# Side-chain replacements in a minibinder against a 2'-5' RNA ligase family protein

The starting design is a helical minibinder of 74 residues that rests its second and third helices against a 2'-5' RNA ligase family protein from Micrococcaceae. All structures and binding outcomes here are computed, and none has been checked by experiment.

Target sequence: MRSIELVFDSSTDALVRADWARLEAAGLPSLAAHTSPSNSPHITLAAGLDLQAAQEGPWQMLPVDVVFSGAIVFPAGAGRYVLARSVLLTPGLLDLHATLHRDLGGALPLTLPGAWTPHVTISRRIPGHQLGAAMDLLDLRVEGSCTAARLWDSSTKTVTLLGGAAWEGRPEPRPTG

Starting design: MTAREKLKELLDKYAEEYEDDEDADILYQLLPNATNPEELIEFAQIFIQYLAEMIDHEFKQRAAEIYAELKEES

Predicted complex (target, then binder):
């Protein structure tokens, strides 16, 4: 599966990684336990098996402001869930997403304009009885910035830079074990 | 068992075996949205294509070798 993802400036990235660390410290399921070098906080703009990133894309629109407001939960099967920070559809983010999808092919319906629910994942496969404890560790209203876009290919485990205002400010990828 | 139930069971088994595979989260969102037979067929096609791409490590390695050869010839 391929996905086109927004990634953050260093301070917003650190904020989300701090959410991961707080859950881990509380003994809750957390993305901090994943050591893959591709494990970075992100917002998924599009996903698909045949996803074709346009060469030009909307990347000159970066950076864009991001606002986290509240939390959102998705099913993950067997009484488990995805817990995420909900992202507001600000005009800049909405324009970037719509511009991307104008000429993008192969996107899954749940990532299309009108169906898209922007979020940043905090925990995957968390049991339902732990959701309240996890939410109590989150400061639910936070502002930040998206500075770059990447293509993630889960079949090859590869990250490709698509564009962005500042690449050198990113944390180094973690070593693979 | 219904086709939907079989697809759900297969997805559950896949997600248990590949716990770090975040793409399963997308599949869990797609399956409930398949509310009629046509949408369920579309989900099954996506899932079959996904399983073919992610499970055949030998095929993936062979394709990567051919790609590297093509790049060297260019």
């Amino acid at each position: 599966m391929r996905s086109i993802e927004l990634v953050f400036d260093s301070s917003t990235d650190a904020l989300v990684r701090a959410d991961w660390a707080r859950l881990e410290a509380a003994g809750l399921p957390s993305l901090a336990a994943h050591t893959s070098p591709s494990n970075s906080p992100h917002i998924t703009l599009a996903a698909g098996l045949d996803l074709q990133a346009a060469q030009e894309g909307p990347w000159q629109m970066l950076p864009v402001d991001v606002v986290f407001s509240g939390a959102i939960v998705f099913p993950a099967g067997a009484g488990r869930y995805v817990l995420a920070r909900s992202v507001l559809l600000t005009p800049g983010l909405l324009d970037l997403h719509a511009t991307l999808h104008r000429d993008l092919g192969g996107a899954l319906p749940l990532t299309l304009p009108g169906a898209w629910t922007p979020h940043v994942t905090i925990s995957r496969r968390i049991p339902g009885h732990q959701l309240g404890a996890a939410m109590d560790l989150l400061d639910l209203r936070v502002e930040g910035s998206c500075t770059a876009a990447r293509l993630w290919d889960s079949s090859t485990k590869t990250v490709t830079l698509l564009g962005g205002a500042a690449w050198e400010g990113r944390p180094e990828p973690r070593p693979t074990g | 068992m219904t086709a939907r139930e079989k697809l759900k069971e297969l997805l559950d088994k896949y997600a248990e075996e590949y716990e770090d595979d975040e793409d399963a989260d997308i599949l869990y969102q797609l399956l409930p949205n398949a509310t009629n037979p046509e949408e369920l067929i579309e989900f099954a096609q996506i899932f079959i294509q996904y399983l073919a791409e992610m499970i055949d490590h030998e095929f993936k390695q062979r394709a990567a070798e051919i790609y590297a050869e093509l790049k060297e010839e260019s």

An acidic binder stretch, Glu19 to Asp25, gathers around target Arg124, with Asp25 forming a salt bridge. Along helix 2, Tyr28 lies against target Ala76 and Gly77, Gln29 against target Phe74, and Leu30 against target Leu108 and Leu110. Helix 3 covers target Leu49. Below, residues belong to the binder unless labelled as the target's.

## Glutamine 29 to arginine, glutamate 53 to glutamine

With these replacements, predicted binding goes up. Arg29 keeps the contact with target Phe74, reaches target Leu110 and hydrogen-bonds to target Thr117. Where Glu53 only grazed the surface, Gln53 bonds to the backbone of target Met1 and Leu49. Either new donor could account for the gain, and both carry forward.

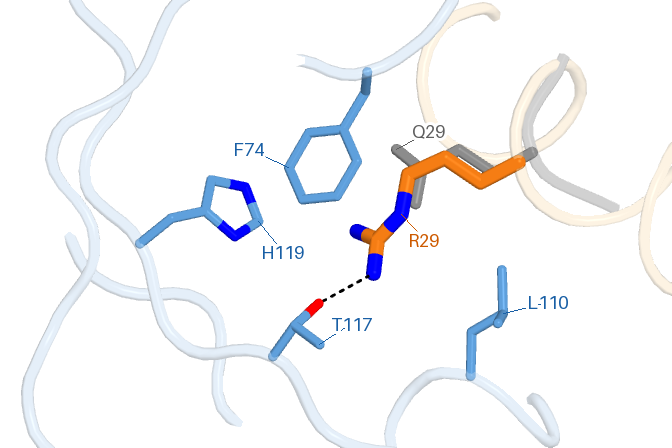
Glutamine 29 (old side chain, gray) to arginine (new, orange), with target Phe74, Leu110 and Thr117 (blue). Throughout, dashed lines are the polar contacts of just the one model drawn; the description keeps to bonds found in a majority of the models.

## Asparagine 33 to histidine, glutamine 49 to glutamate

By the model's reckoning, this mutant binds more weakly than the running best. His33 settles against target Leu110, but position 49 loses its hydrogen bond to target Asp50. Glutamate probably repels that acidic neighbour.

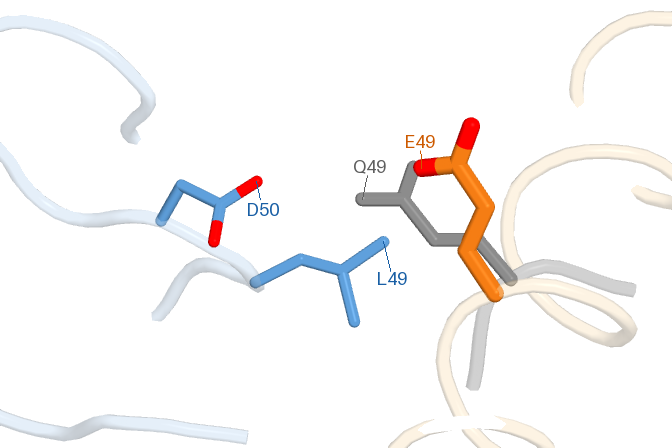
Glutamine 49 to glutamate, beside target Leu49 and Asp50.

## Tyrosine 28 to lysine, arginine 29 to tyrosine

The prediction places this pair far below the running best. No reliable binding arrangement emerges. The replacements remove both the ring lying on target Ala76 and Gly77 and the arginine bonded to target Thr117, and either loss may matter.

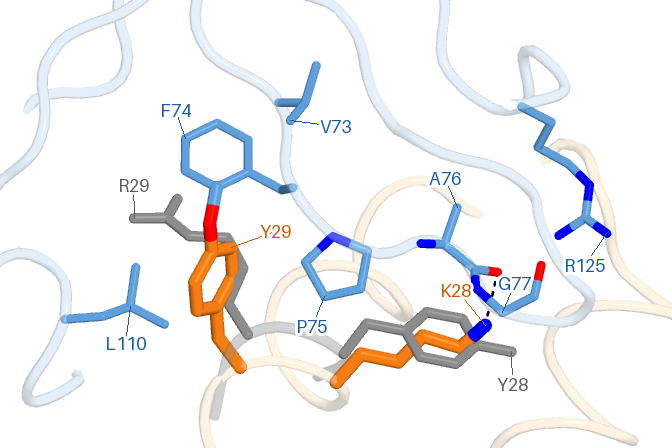
Tyrosine 28 to lysine and arginine 29 to tyrosine, near target Phe74, Ala76 and Leu110.

## Lysine 8 to leucine, glutamine 49 to glutamate

The computed call is far worse, and the binder cannot be placed with confidence. Lys8 only skimmed target Gly77 and Ala78. Glu49 appears in a second unfavourable mutant, which casts suspicion on it without isolating its effect.

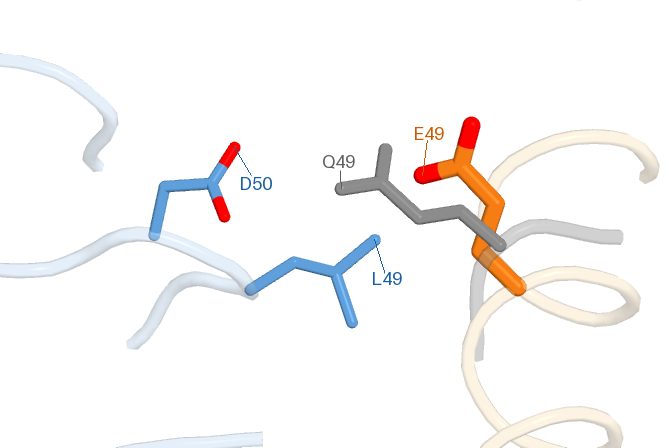
Glutamine 49 to glutamate, with target Leu49 and Asp50.

## Alanine 15 to valine, arginine 29 to lysine

Modelled binding goes down. Val15 makes fuller contact with target Arg125. Lys29 stays on target Phe74 but trades target Leu110 and Thr117 for a hydrogen bond to target His119, suggesting that positive charge alone does not replace arginine's reach.

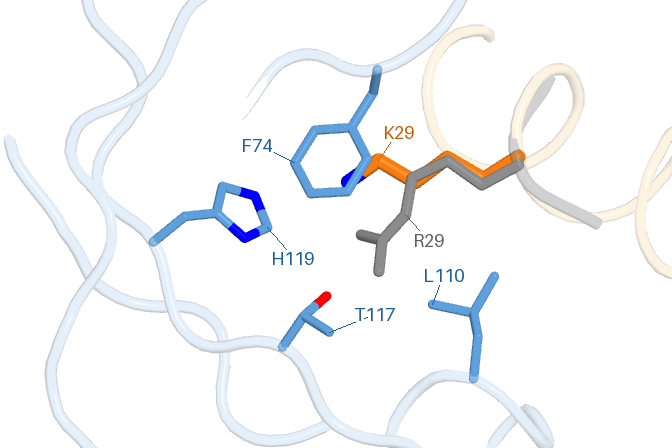
Arginine 29 to lysine, among target Phe74, Leu110, Thr117 and His119.

## Tyrosine 28 to phenylalanine, glutamate 39 to lysine

The model rates this mutant a stronger binder than the running best. Phe28 adds target Pro75 to the ring's contacts, so the hydroxyl seems dispensable. Position 39 has no lasting target contact before or after, though its charge reversal could contribute. Both replacements are kept.

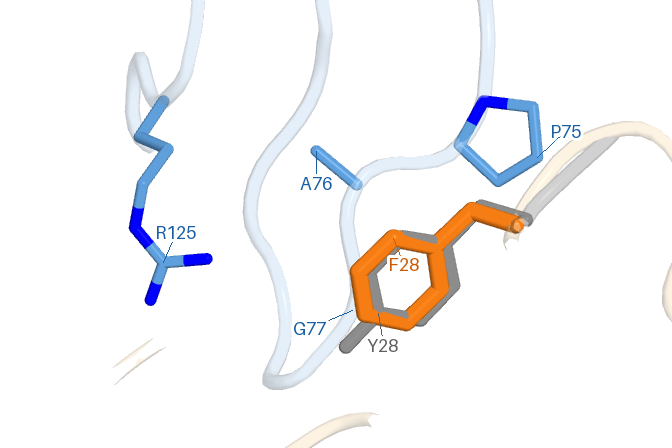
Tyrosine 28 to phenylalanine, against target Pro75, Ala76 and Gly77.

## Glutamate 19 to arginine, aspartate 25 to glutamine

Computed ranking puts this pair far below the running best, with no dependable pose. Glu19 made a backbone hydrogen bond to target Arg124, and Asp25 supplied the salt bridge. Removing two acids and adding a positive charge plausibly undoes that attraction.

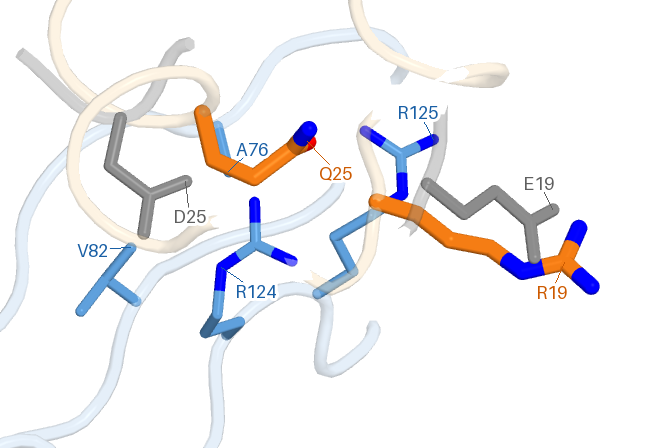
Glutamate 19 to arginine and aspartate 25 to glutamine, overlaid on the earlier pose near target Val82 and Arg124.

## Aspartate 20 to glutamate, alanine 64 to lysine

Here the predicted verdict is better, and both replacements carry forward. Glu20 gives up the hydrogen bond to target His34, while position 64 remains off the interface. Elsewhere, Asp23 gains a bond to target Trp152, and Ile26 shifts from target Met1 to target Leu108. These exchanges do not clearly explain the gain.

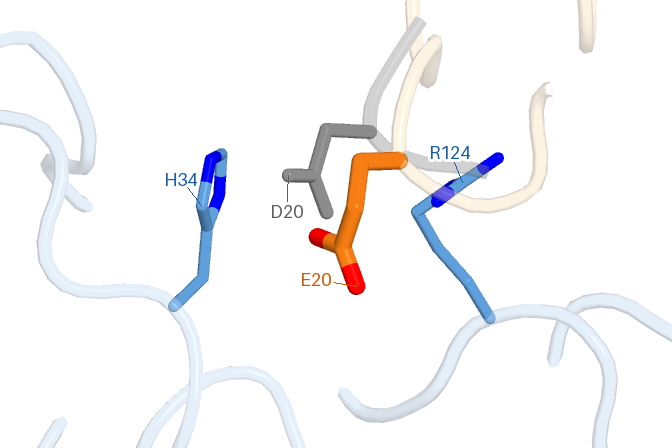
Aspartate 20 to glutamate, near target His34 and Arg124.

## Aspartate 23 to tyrosine, phenylalanine 28 to leucine

Expected binding drops sharply. Tyr23 spreads over the target's first three residues but loses the hydrogen bond to target Trp152, and Leu28 no longer covers target Gly77. Glu22 leaves target Arg124 and approaches the like-charged target Glu5, while Ile26 and Leu30 lose target Leu108. The new contacts apparently cannot offset this disturbance of helix 2.

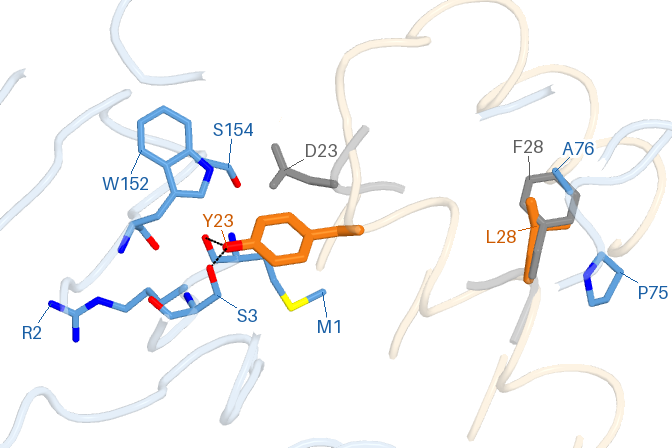
Aspartate 23 to tyrosine and phenylalanine 28 to leucine, with target Met1, Ser3, Ala76 and Trp152.

## Aspartate 25 to leucine, tyrosine 50 to phenylalanine

As modelled, this mutant is a much weaker binder than the running best. Its pose changes, although Phe50 still meets target Met1 and Leu49. Leu25 finds no stable partner, pointing to the lost salt bridge with target Arg124 as the likelier cause.

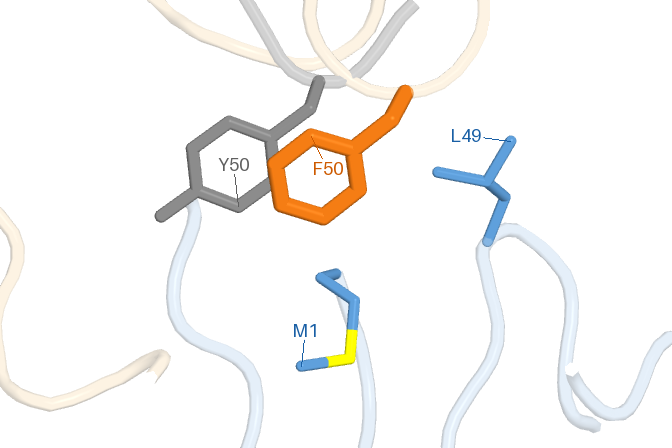
Tyrosine 50 to phenylalanine, beside target Met1 and Leu49.

## Glutamate 19 to aspartate, glutamine 49 to serine

The calculation ranks this pair below the running best. Asp19 preserves the backbone bond to target Arg124. Serine seems too short for position 49, scarcely reaching target Leu49 and losing the bond to target Asp50.

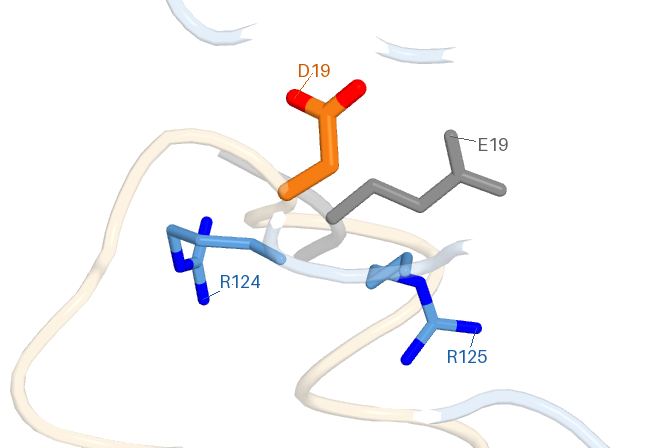
Glutamate 19 to aspartate, near target Arg124 and Arg125.

## Phenylalanine 28 to lysine, glutamine 53 to serine

The model's call is worse. Lys28 bonds to the backbone of target Ala76 but loses target Gly77 and brings a probably unwelcome positive charge near target Arg125. The shorter Ser53 drops glutamine's bond to the backbone of target Met1.

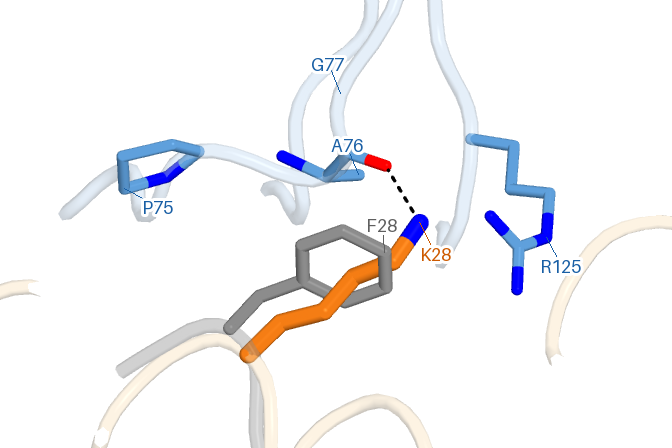
Phenylalanine 28 to lysine, with target Ala76, Gly77 and Arg125.

## Glutamate 20 to aspartate, phenylalanine 28 to tryptophan

Predicted binding rises, and this mutant becomes the running best. Restoring Asp20 recovers the bond to target His34. Trp28 covers target Pro75 as well as target Ala76 and Gly77, and hydrogen-bonds to that alanine's backbone. An indole offers both a broad face and a donor, which likely suits this exposed stretch of strand.

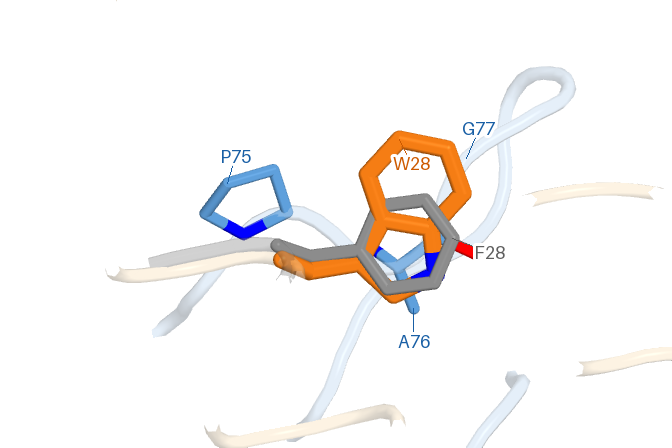
Phenylalanine 28 to tryptophan, against target Pro75, Ala76 and Gly77.

## Isoleucine 26 to methionine, arginine 29 to glutamine

By the model's estimate, this mutant binds less well than the running best. Met26 adds contact with target Leu110, but Gln29 retains only target Phe74. Asp20 and Gln53 also lose their hydrogen bonds. The result fits a preference for arginine at 29.

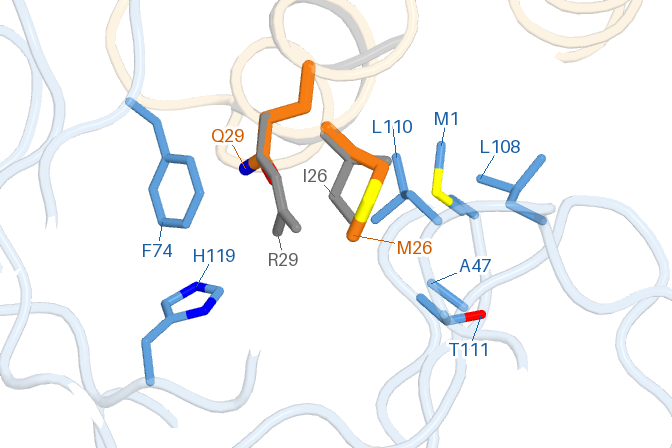
Isoleucine 26 to methionine and arginine 29 to glutamine, among target Met1, Phe74 and Leu110.

## Aspartate 20 to glutamate, aspartate 21 to asparagine

Prediction sets this pair far below the running best. The two loop positions lose their bonds to target His34 and Arg124, and Ile46 and Gln53 lose contacts too. Because Glu20 was tolerated earlier, Asn21 or the combination is the likelier problem.

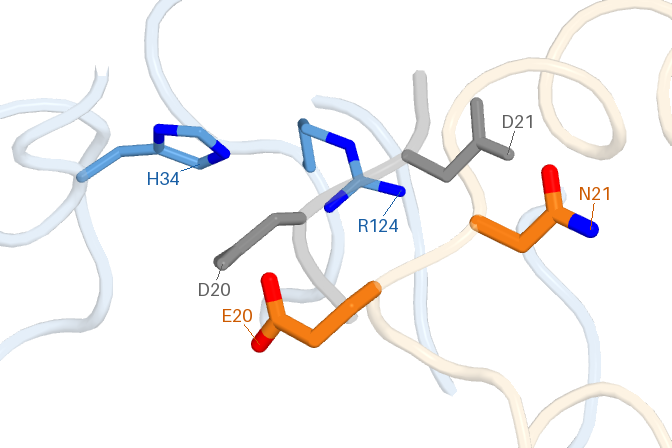
Aspartate 20 to glutamate and aspartate 21 to asparagine, near target His34 and Arg124.

## Aspartate 12 to serine, glutamate 16 to aspartate

The computed verdict is much worse. Position 12 stays peripheral, and Asp16 gains a salt bridge to target Arg125, while Met54 leaves target Ser154 and Ser155. The contacts do not readily explain so large a fall.

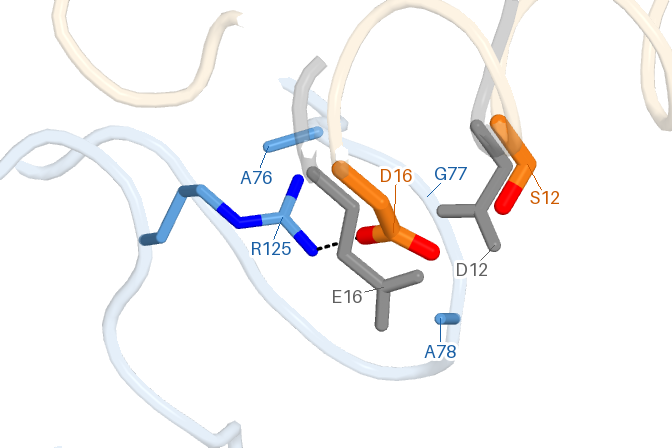
Aspartate 12 to serine and glutamate 16 to aspartate, near target Ala78 and Arg125.

## Aspartate 21 to asparagine, leucine 30 to glutamate

Modelled binding falls steeply. Asn21 keeps its backbone bond to target Arg124 this time. Glu30 bonds to the backbone of target Leu110 but puts a charge against nonpolar side chains, probably at a cost. Trp28 and Arg29 both lose their hydrogen bonds.

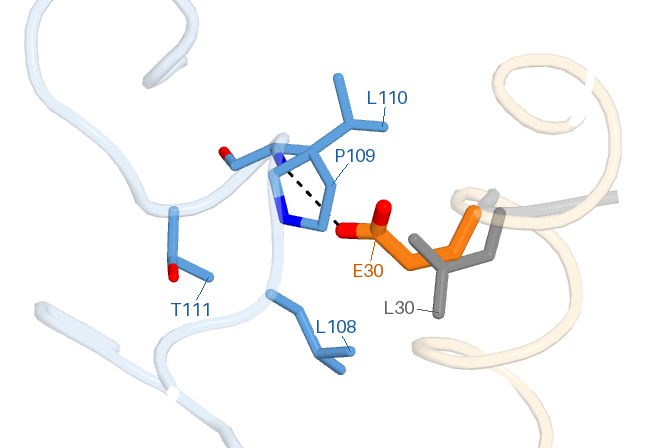
Leucine 30 to glutamate, against target Leu108, Pro109 and Leu110.

## Aspartate 12 to glutamate, leucine 30 to tyrosine

For this pair, the predicted call is far worse. Glu12 remains marginal. Tyr30 adds bonds to the backbone of target Leu108 and Leu110, yet Gln53 loses its bond to target Leu49, and Met54 leaves target Ser154 and Ser155. The larger ring may unsettle the fit of helix 3.

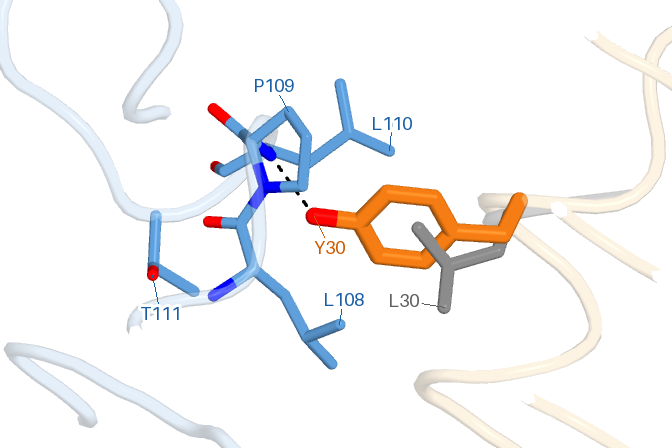
Leucine 30 to tyrosine, against target Leu108, Pro109 and Leu110.

## The final design and what the target favours

The best design is the mutant that introduces Trp28: MTAREKLKELLDKYAEEYEDDEDADILWRLLPNATNPEKLIEFAQIFIQYLAQMIDHEFKQRAKEIYAELKEES

It differs from the start by Trp28, Arg29, Lys39, Gln53 and Lys64. It is predicted to bind far better, with a confidently modelled interface.

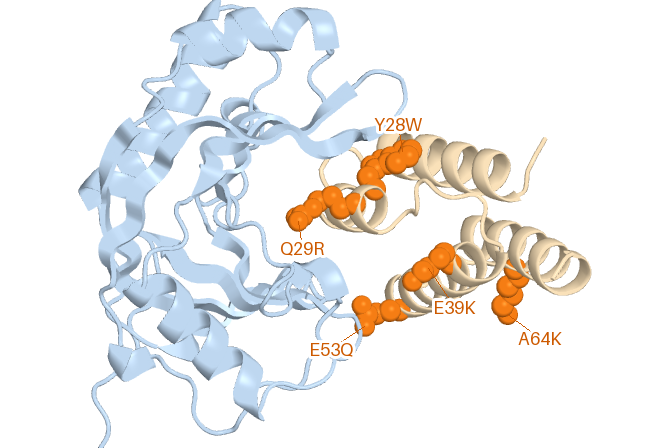
The final complex, with the target pale blue, the binder pale orange and side chains that differ from the start as orange spheres.

Every mutant pairs two replacements, so preferences at single positions remain inferences. The predictions favour an acidic stretch around target Arg124, especially Asp25 and Asp21. On helix 2, they favour an aromatic ring at 28, tryptophan in the best design, over target Pro75 to Gly77; arginine at 29 spanning target Phe74, Leu110 and Thr117; and leucine at 30 on target Leu108 and Leu110. On helix 3, they favour glutamines at 49 and 53, neutral and long enough to reach target Leu49 and the nearby backbone.

They disfavour removing the acids at 21 or 25, lysine at 28, glutamate at 49, serine at 49 or 53, and a charged or bulky residue at 30. Extra local contacts are no guarantee of stronger predicted binding when established ones are lost elsewhere.